User: A phenylalanine, its broad ring set among helices, marks this site on a DUF3077 domain-containing protein from Enterobacteriaceae.

The target sequence: MTRRLPPPQQEKGETDIADDVFHATITARKLEELAHVYTEAYFSDKDNGNPAMYMASAIFDYAIKVCSELKNIEEKLS

The starting minibinder: SMKSAIAKPRIFVLRIAVKPLSEIVDKGPKKEHIPQLLYYGKTFKSQLQYLKENSNDDDDLKEINSLLTTVSSDISKLEN

Structure prediction before any mutation:
């Protein structure tokens, strides 16, 4: 004698949001670490700006990435 | 609420990103970097304007407006 149980309801909204916030937090922590390295290197380096620009671009790209990830989370909340 | 909780990491990230942008602009960027710096500045400004329209936290709005002023100044310097 077998019974078929309905599949459990998924709580996608809460679990998906928690995962997305965690990933965005990890990305923001990486950005903070990179900004710290850039600040120390920039003030220590006597170069005319080329290394600072490469490091600045990495910071800018990570900032855009974090903003995009958080925008995706916001869209899920709507 | 949840939108407020998401806004604070975005403000934090933009604060960290605007600092090196302003330092490069203030030191006199190389001409070959100006289009790329303008792209980043305008992108940050767009994100800050969105946050301003979607935040009701007084402390957040104060920082958002401060960052908007800074980034707008950086863009103006890069365009001139």
């Amino acid at each position: 004698m077998t019974r078929r149980l309905p599949p459990p309801q998924q709580e996608k909204g809460e679990t998906d949001i928690a995962d997305d916030v965690f990933h965005a937090t990890i990305t923001a922590r990486k950005l903070e670490e990179l900004a710290h390295v850039y600040t120390e290197a920039y003030f220590s380096d006597k170069d005319n700006g080329n290394p600072a620009m490469y490091m600045a671009s990495a910071i800018f790209d990570y900032a855009i990435k974090v903003c995009s990830e958080l925008k995706n989370i916001e869209e899920k909340l709507s | 609420s949840m939108k407020s909780a998401i806004a604070k990491p975005r403000i934090f990230v933009l604060r960290i990103a605007v600092k090196p942008l302003s330092e490069i602009v203030d030191k006199g960027p190389k001409k070959e970097h100006i289009p790329q710096l303008l792209y980043y500045g305008k992108t940050f400004k767009s994100q800050l304007q969105y946050l301003k329209e979607n935040s009701n936290d007084d402390d957040d709005l104060k920082e958002i407006n401060s960052l908007l002023t800074t980034v707008s100044s950086d863009i103006s310097k890069l365009e001139n």

How do they meet?

Advisor: That ring is target F60, covered by binder P20 and L21 from helix 1 and Y40 and F44 from helix 2. All structures and binding changes here are computed predictions, not observations.

User: What does the binder mutation K19D do?

Advisor: K19, in helix 1, has no steady target contact. Computed binding stays about level, leaving the starting design as the incumbent, the best so far. Aspartate finds no partner either, so charge probably matters little here.

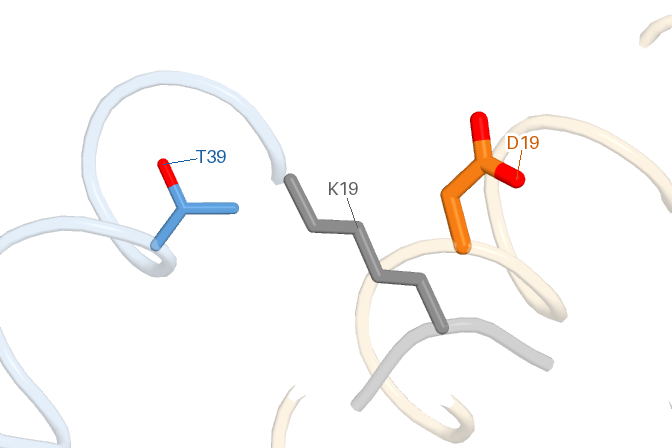
Binder K19D near target T39, with the old side chain gray, the new one orange and target residues blue. The close-ups each come from a single predicted structure, whose polar contacts are dashed; the discussion ignores those that don't recur across predictions.

User: And Y39E, in helix 2?

Advisor: Binder Y39 only grazes target I64. Predicted binding is stronger, making this the incumbent. Glutamate makes no lasting contact, though binder H33 gains a hydrogen bond to target N50; the benefit may be indirect.

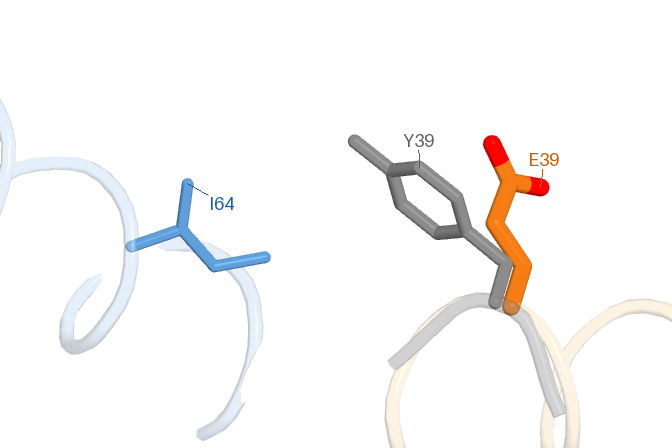
Y39E beside target I64.

User: What about P9I?

Advisor: Binder P9 rests on target L70. Computed binding goes up, and the mutation is kept. Isoleucine retains that contact, while binder M2 and I6 reach target V21, and binder F12 meets target A28. Proline lacks the backbone NH that helices use for hydrogen bonding, so replacing it may seat helix 1 better.

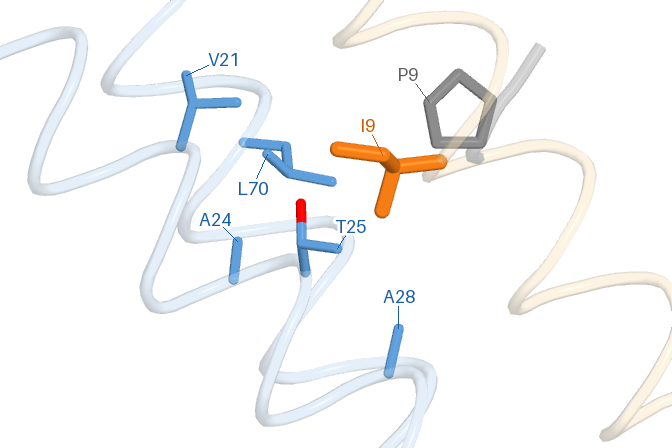
P9I among target V21, A28 and L70.

User: How does E23K fare?

Advisor: Binder E23, late in helix 1, lies against target F43. The variant is dropped, as predicted binding is weaker. Lysine keeps the contact, but binder I24 and G28 lose backbone hydrogen bonds to target N48, suggesting that the helix end shifts unfavorably in this background.

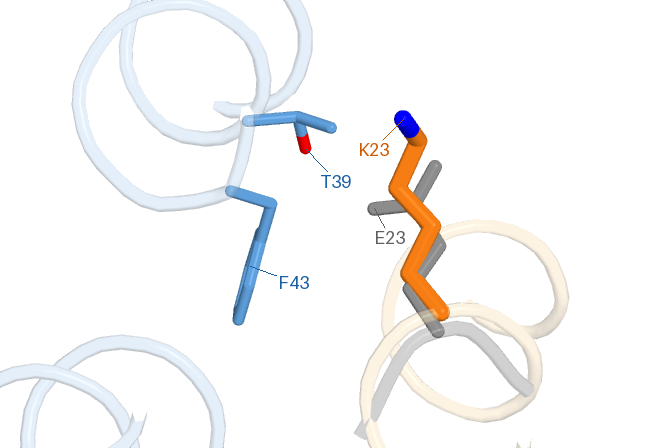
E23K beside target T39 and F43.

User: And R10M?

Advisor: Binder R10, in helix 1, touches target C67 and L70 and forms a salt bridge with target E74. Computed binding hardly moves, and the incumbent stands. Methionine keeps the packing without the bridge, so arginine's nonpolar stem may matter more than its charge.

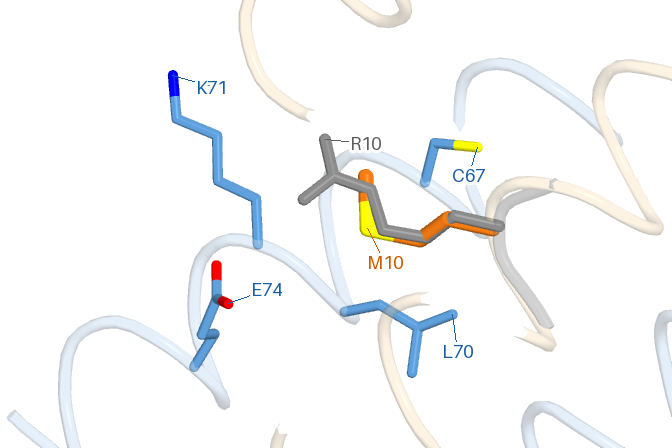
R10M with target C67, L70 and E74.

User: What happens with I24V and H33T together?

Advisor: Binder I24 makes a backbone hydrogen bond to target N48; binder H33, in helix 2, bonds to target N50 and touches target M53. Predicted binding is far weaker, so neither is kept. Valine meets target M53, threonine only brushes it, and those bonds vanish. A looser hold on the target's loop is plausible, but either mutation could be responsible.

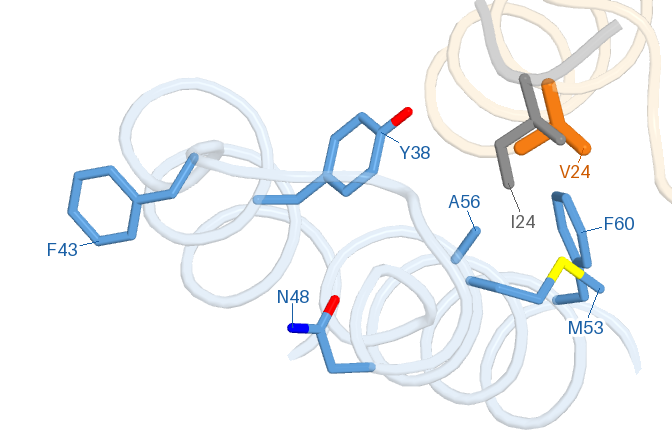
I24V near target F43, N48, M53 and F60.

User: And H33A with T43V?

Advisor: Binder H33 contacts target N50 and M53, and binder T43, further along helix 2, sits on target I64. Computed binding goes down; the incumbent stays. Valine preserves its contact, whereas alanine loses target N50 and scarcely reaches M53. The bonds to target N48 also go. Alanine may be too short, though its effect is not isolated.

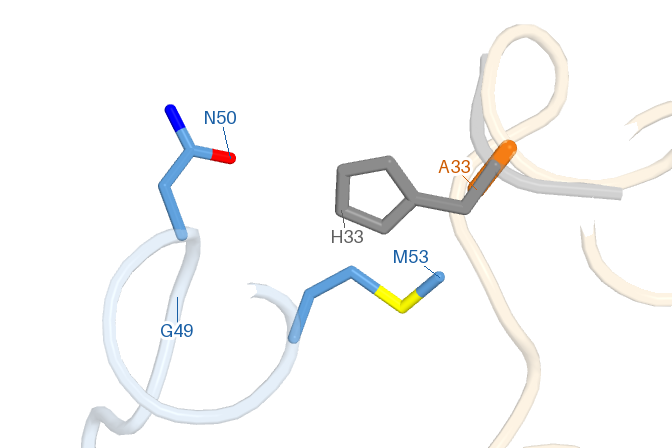
H33A near target G49, N50 and M53.

User: What about I6K, L14Y and Y50A?

Advisor: In helix 1, binder I6 nestles among target V21, L70, I73 and E74, and binder L14 touches target C67. Binder Y50, in helix 2, hydrogen-bonds to target E74. Computed binding goes down sharply, and the variant is discarded. Lysine retains only target E74, tyrosine still meets C67, and alanine contacts nothing steadily. Charge in a greasy patch and the lost bond are both likely costs.

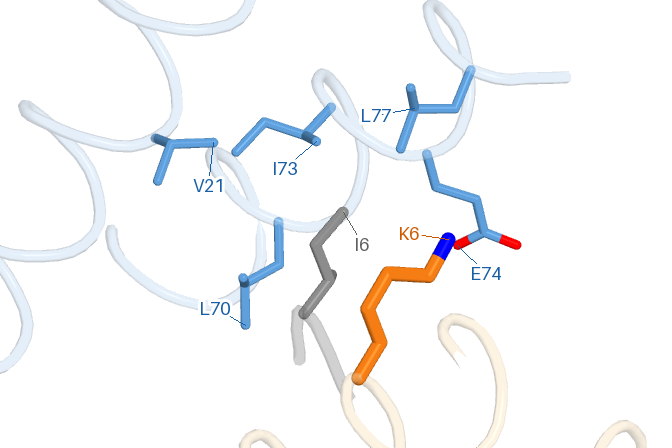
I6K among target V21, L70, I73 and E74.

User: And E23R with G28S?

Advisor: Binder E23 leans on target F43, and binder G28, in the loop, makes a backbone bond to target N48. With weaker predicted binding, the pair is set aside. Arginine stays on the ring, but binder positions 24 and 28 lose target N48. This echoes E23K, so losing glycine's flexibility need not be the cause.

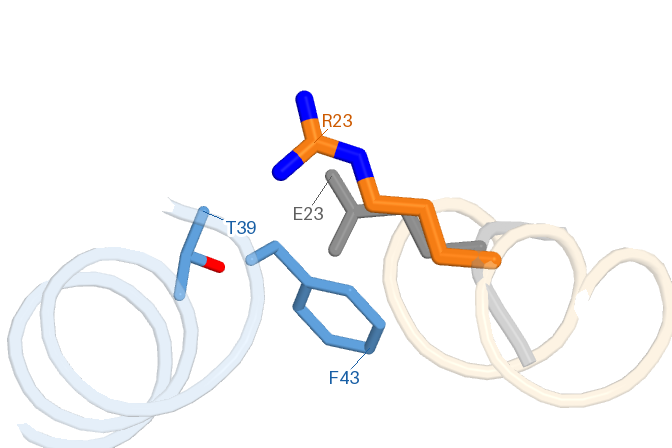
E23R beside target T39 and F43.

User: How about P20K and N80Q?

Advisor: Binder P20 sits among target Y38, F43, I59 and F60; the binder's terminal N80 has no steady partner. Predicted binding is weaker, and the incumbent holds. Lysine hydrogen-bonds to target T39 and keeps I59 and F60 but loses the other rings, while glutamine stays free. This nonpolar patch probably suits a charge poorly.

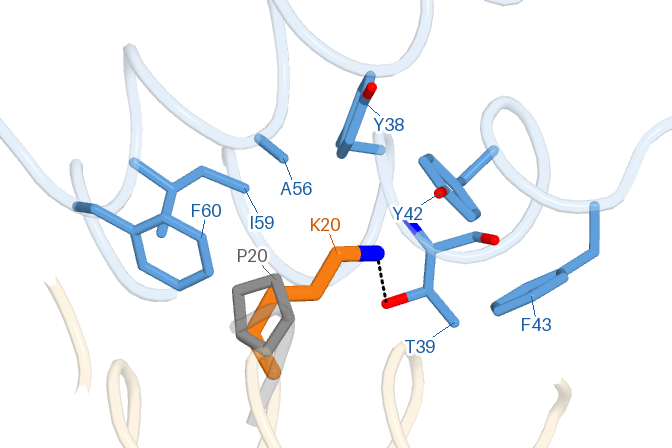
P20K among target Y38, T39, I59 and F60.

User: What about P20L with E23K?

Advisor: Binder P20 occupies that same patch, and binder E23 touches target F43. Computed binding goes up, giving a new incumbent. Leucine lies against target Y38, I59 and F60, lysine against target T39 and F43, and binder I24 reaches target F60. Since E23K alone does worse, P20L makes the difference, perhaps by regularizing the helix while staying nonpolar.

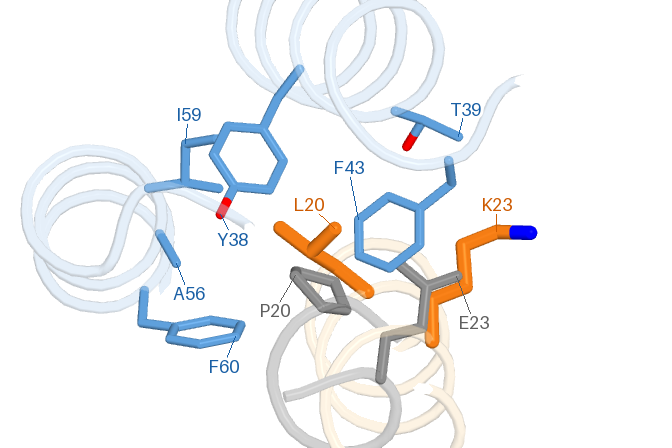
P20L and E23K with target Y38, T39, F43 and F60.

User: And K27R, K30Q and E39Y?

Advisor: Binder K27, ending helix 1, hydrogen-bonds to the backbone of target Y42 and touches target F43. Binder K30, in the loop, and E39 lack steady contacts. Predicted binding is stronger, and all three carry forward, undoing Y39E. Arginine adds a bond to target G49's backbone and packing against target P51; glutamine skims target N50, and tyrosine target I64. This variant cannot apportion the credit.

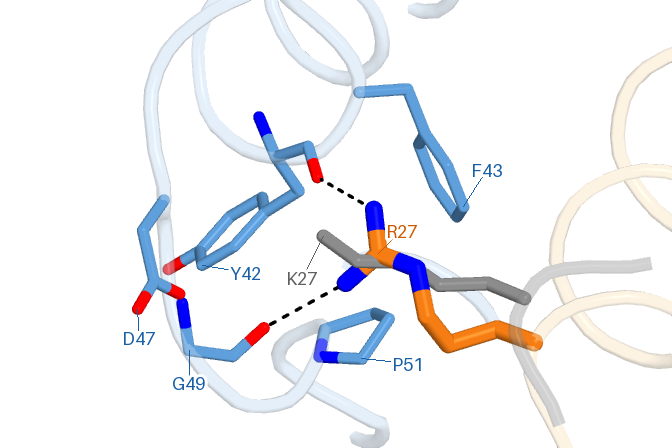
K27R with target Y42, F43, G49 and P51.

User: What do I16M, K23S and L37P do?

Advisor: Binder I16 touches target E32, binder K23 meets target T39 and F43, and binder L37 covers target M53. Computed binding goes down steeply, so none survives. Methionine adds target L31 and A35, but serine and proline lose their contacts. Proline may also distort helix 2.

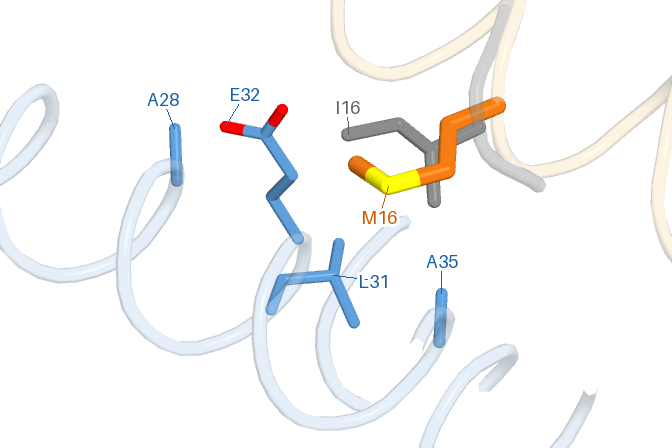
I16M near target L31, E32 and A35.

User: And L21F with R27Q?

Advisor: Binder L21 abuts target F60, while binder R27 bonds to the target backbone at Y42 and G49. Predicted binding comes out weaker; the incumbent remains. Phenylalanine still meets target F60, and glutamine keeps only target F43. Lost hydrogen bonds or crowding by the larger ring could explain it.

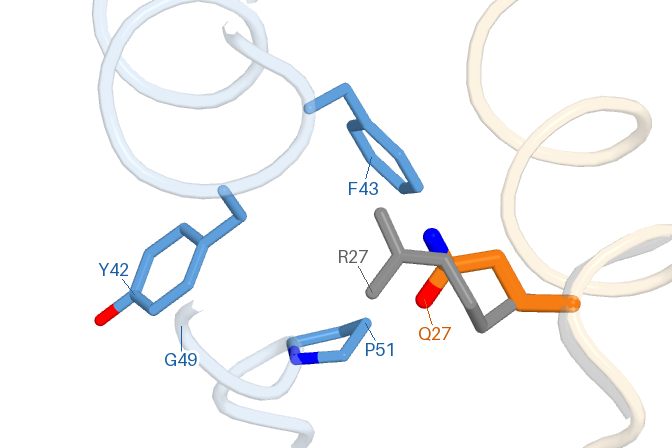
R27Q with target Y42, F43, G49 and P51.

User: What about R27K alone?

Advisor: Besides those backbone bonds, binder R27 touches target F43 and P51. Computed binding is essentially unchanged, so arginine stays. Lysine makes the same contacts, suggesting that either long cation serves and that the earlier gain owes more to K30Q, E39Y or both.

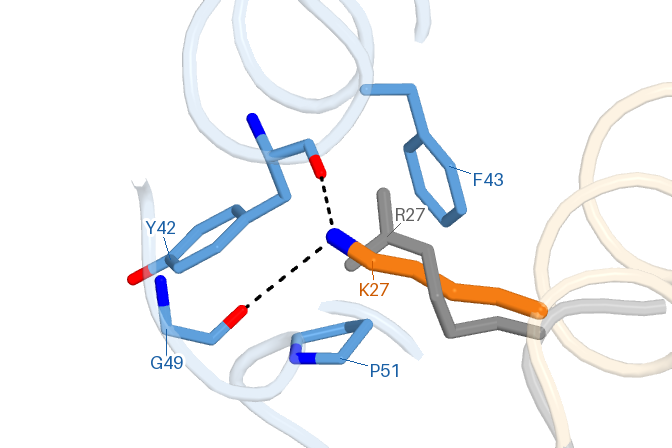
R27K with target Y42, F43, G49 and P51.

User: And M2G with Y40L?

Advisor: Binder M2 touches target V21 and L77. Binder Y40 lies across target S57, F60, D61 and I64, hydrogen-bonding to D61 and the backbone of S57. Predicted binding is much weaker, and the pair is rejected. The binder cannot be placed reliably, so new contacts are unknown. Losing tyrosine's ring and hydroxyl seems costly, but glycine could also fray helix 1.

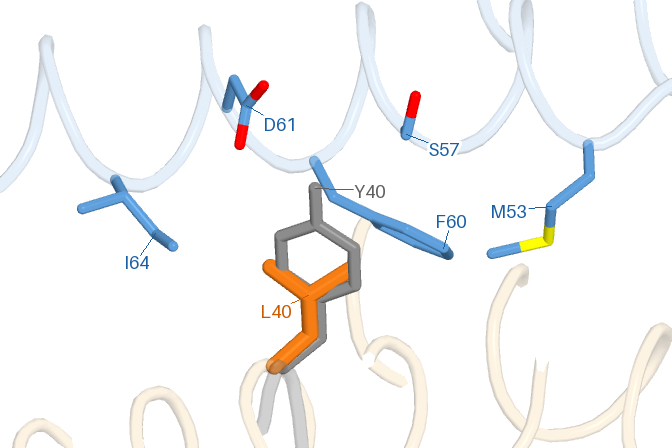
Y40L, with the variant laid onto the earlier design's pose, near target S57, F60, D61 and I64.

User: How does H33F fare?

Advisor: In the incumbent, binder H33 just rests on target M53. There is little change in computed binding, and histidine stays. Phenylalanine covers the same methionine, so either ring appears adequate.

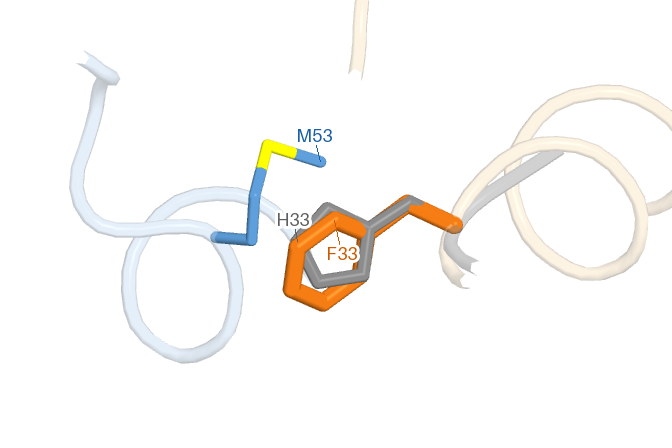
H33F beside target M53.

User: And R10W, V13L and Q30L?

Advisor: Binder R10 touches target L70 and pairs with target E74. Binder V13 fits among target A28, L31, A63 and C67, and binder Q30 grazes target N50. Computed binding goes down a long way, and the variant is dropped. The binder adopts a different pose, with tryptophan on target D20, H23, A24 and T27, binder L13 on target A24, A28 and V66, and binder L30 on target A41. Extra bulk on helix 1 may prevent the earlier fit, though no single mutation can be blamed.

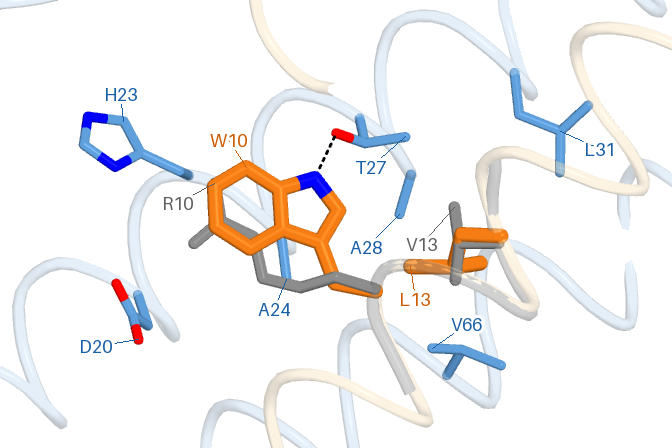
V13L and R10W, with the old binder laid onto the new pose, near target H23, A24, T27, A28 and V66.

User: Which design is best overall?

Advisor: The incumbent carrying P9I, P20L, E23K, K27R and K30Q, with a confidently modelled interface and far stronger predicted binding than the start.

Its sequence: SMKSAIAKIRIFVLRIAVKLLSKIVDRGPQKEHIPQLLYYGKTFKSQLQYLKENSNDDDDLKEINSLLTTVSSDISKLEN

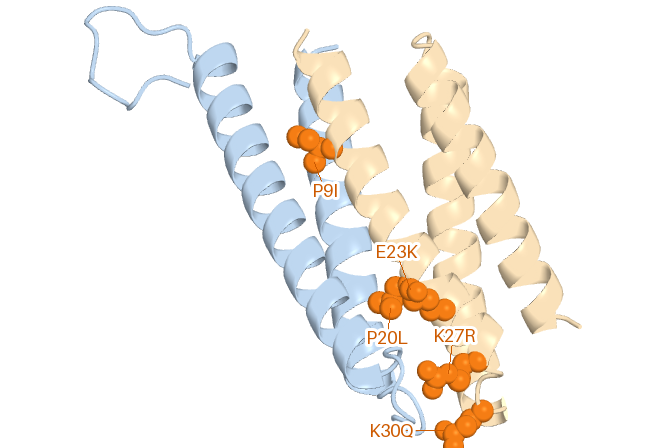
The whole final complex, target pale blue and binder pale orange, with side chains that differ from the start as orange spheres.

User: What does this target want from a binder?

Advisor: The predictions favor a long nonpolar face on helix 1: binder I6 and I9 against target L70, a compact V13, and L20 and L21 against target F60. On helix 2 they favor binder Y40, which spans target F60 and bonds to target D61, with binder L37 and a ring at position 33 over target M53. At binder position 27, arginine or lysine can reach the target backbone, while the salt bridge from binder R10 appears dispensable.

They disfavor helical prolines, lysine at binder positions 6 and 20, short side chains at 33, and added bulk around 10 and 13. Many of these preferences rest on combined mutations and remain inferences; the clearest is for an aliphatic side chain in place of proline at binder positions 9 and 20.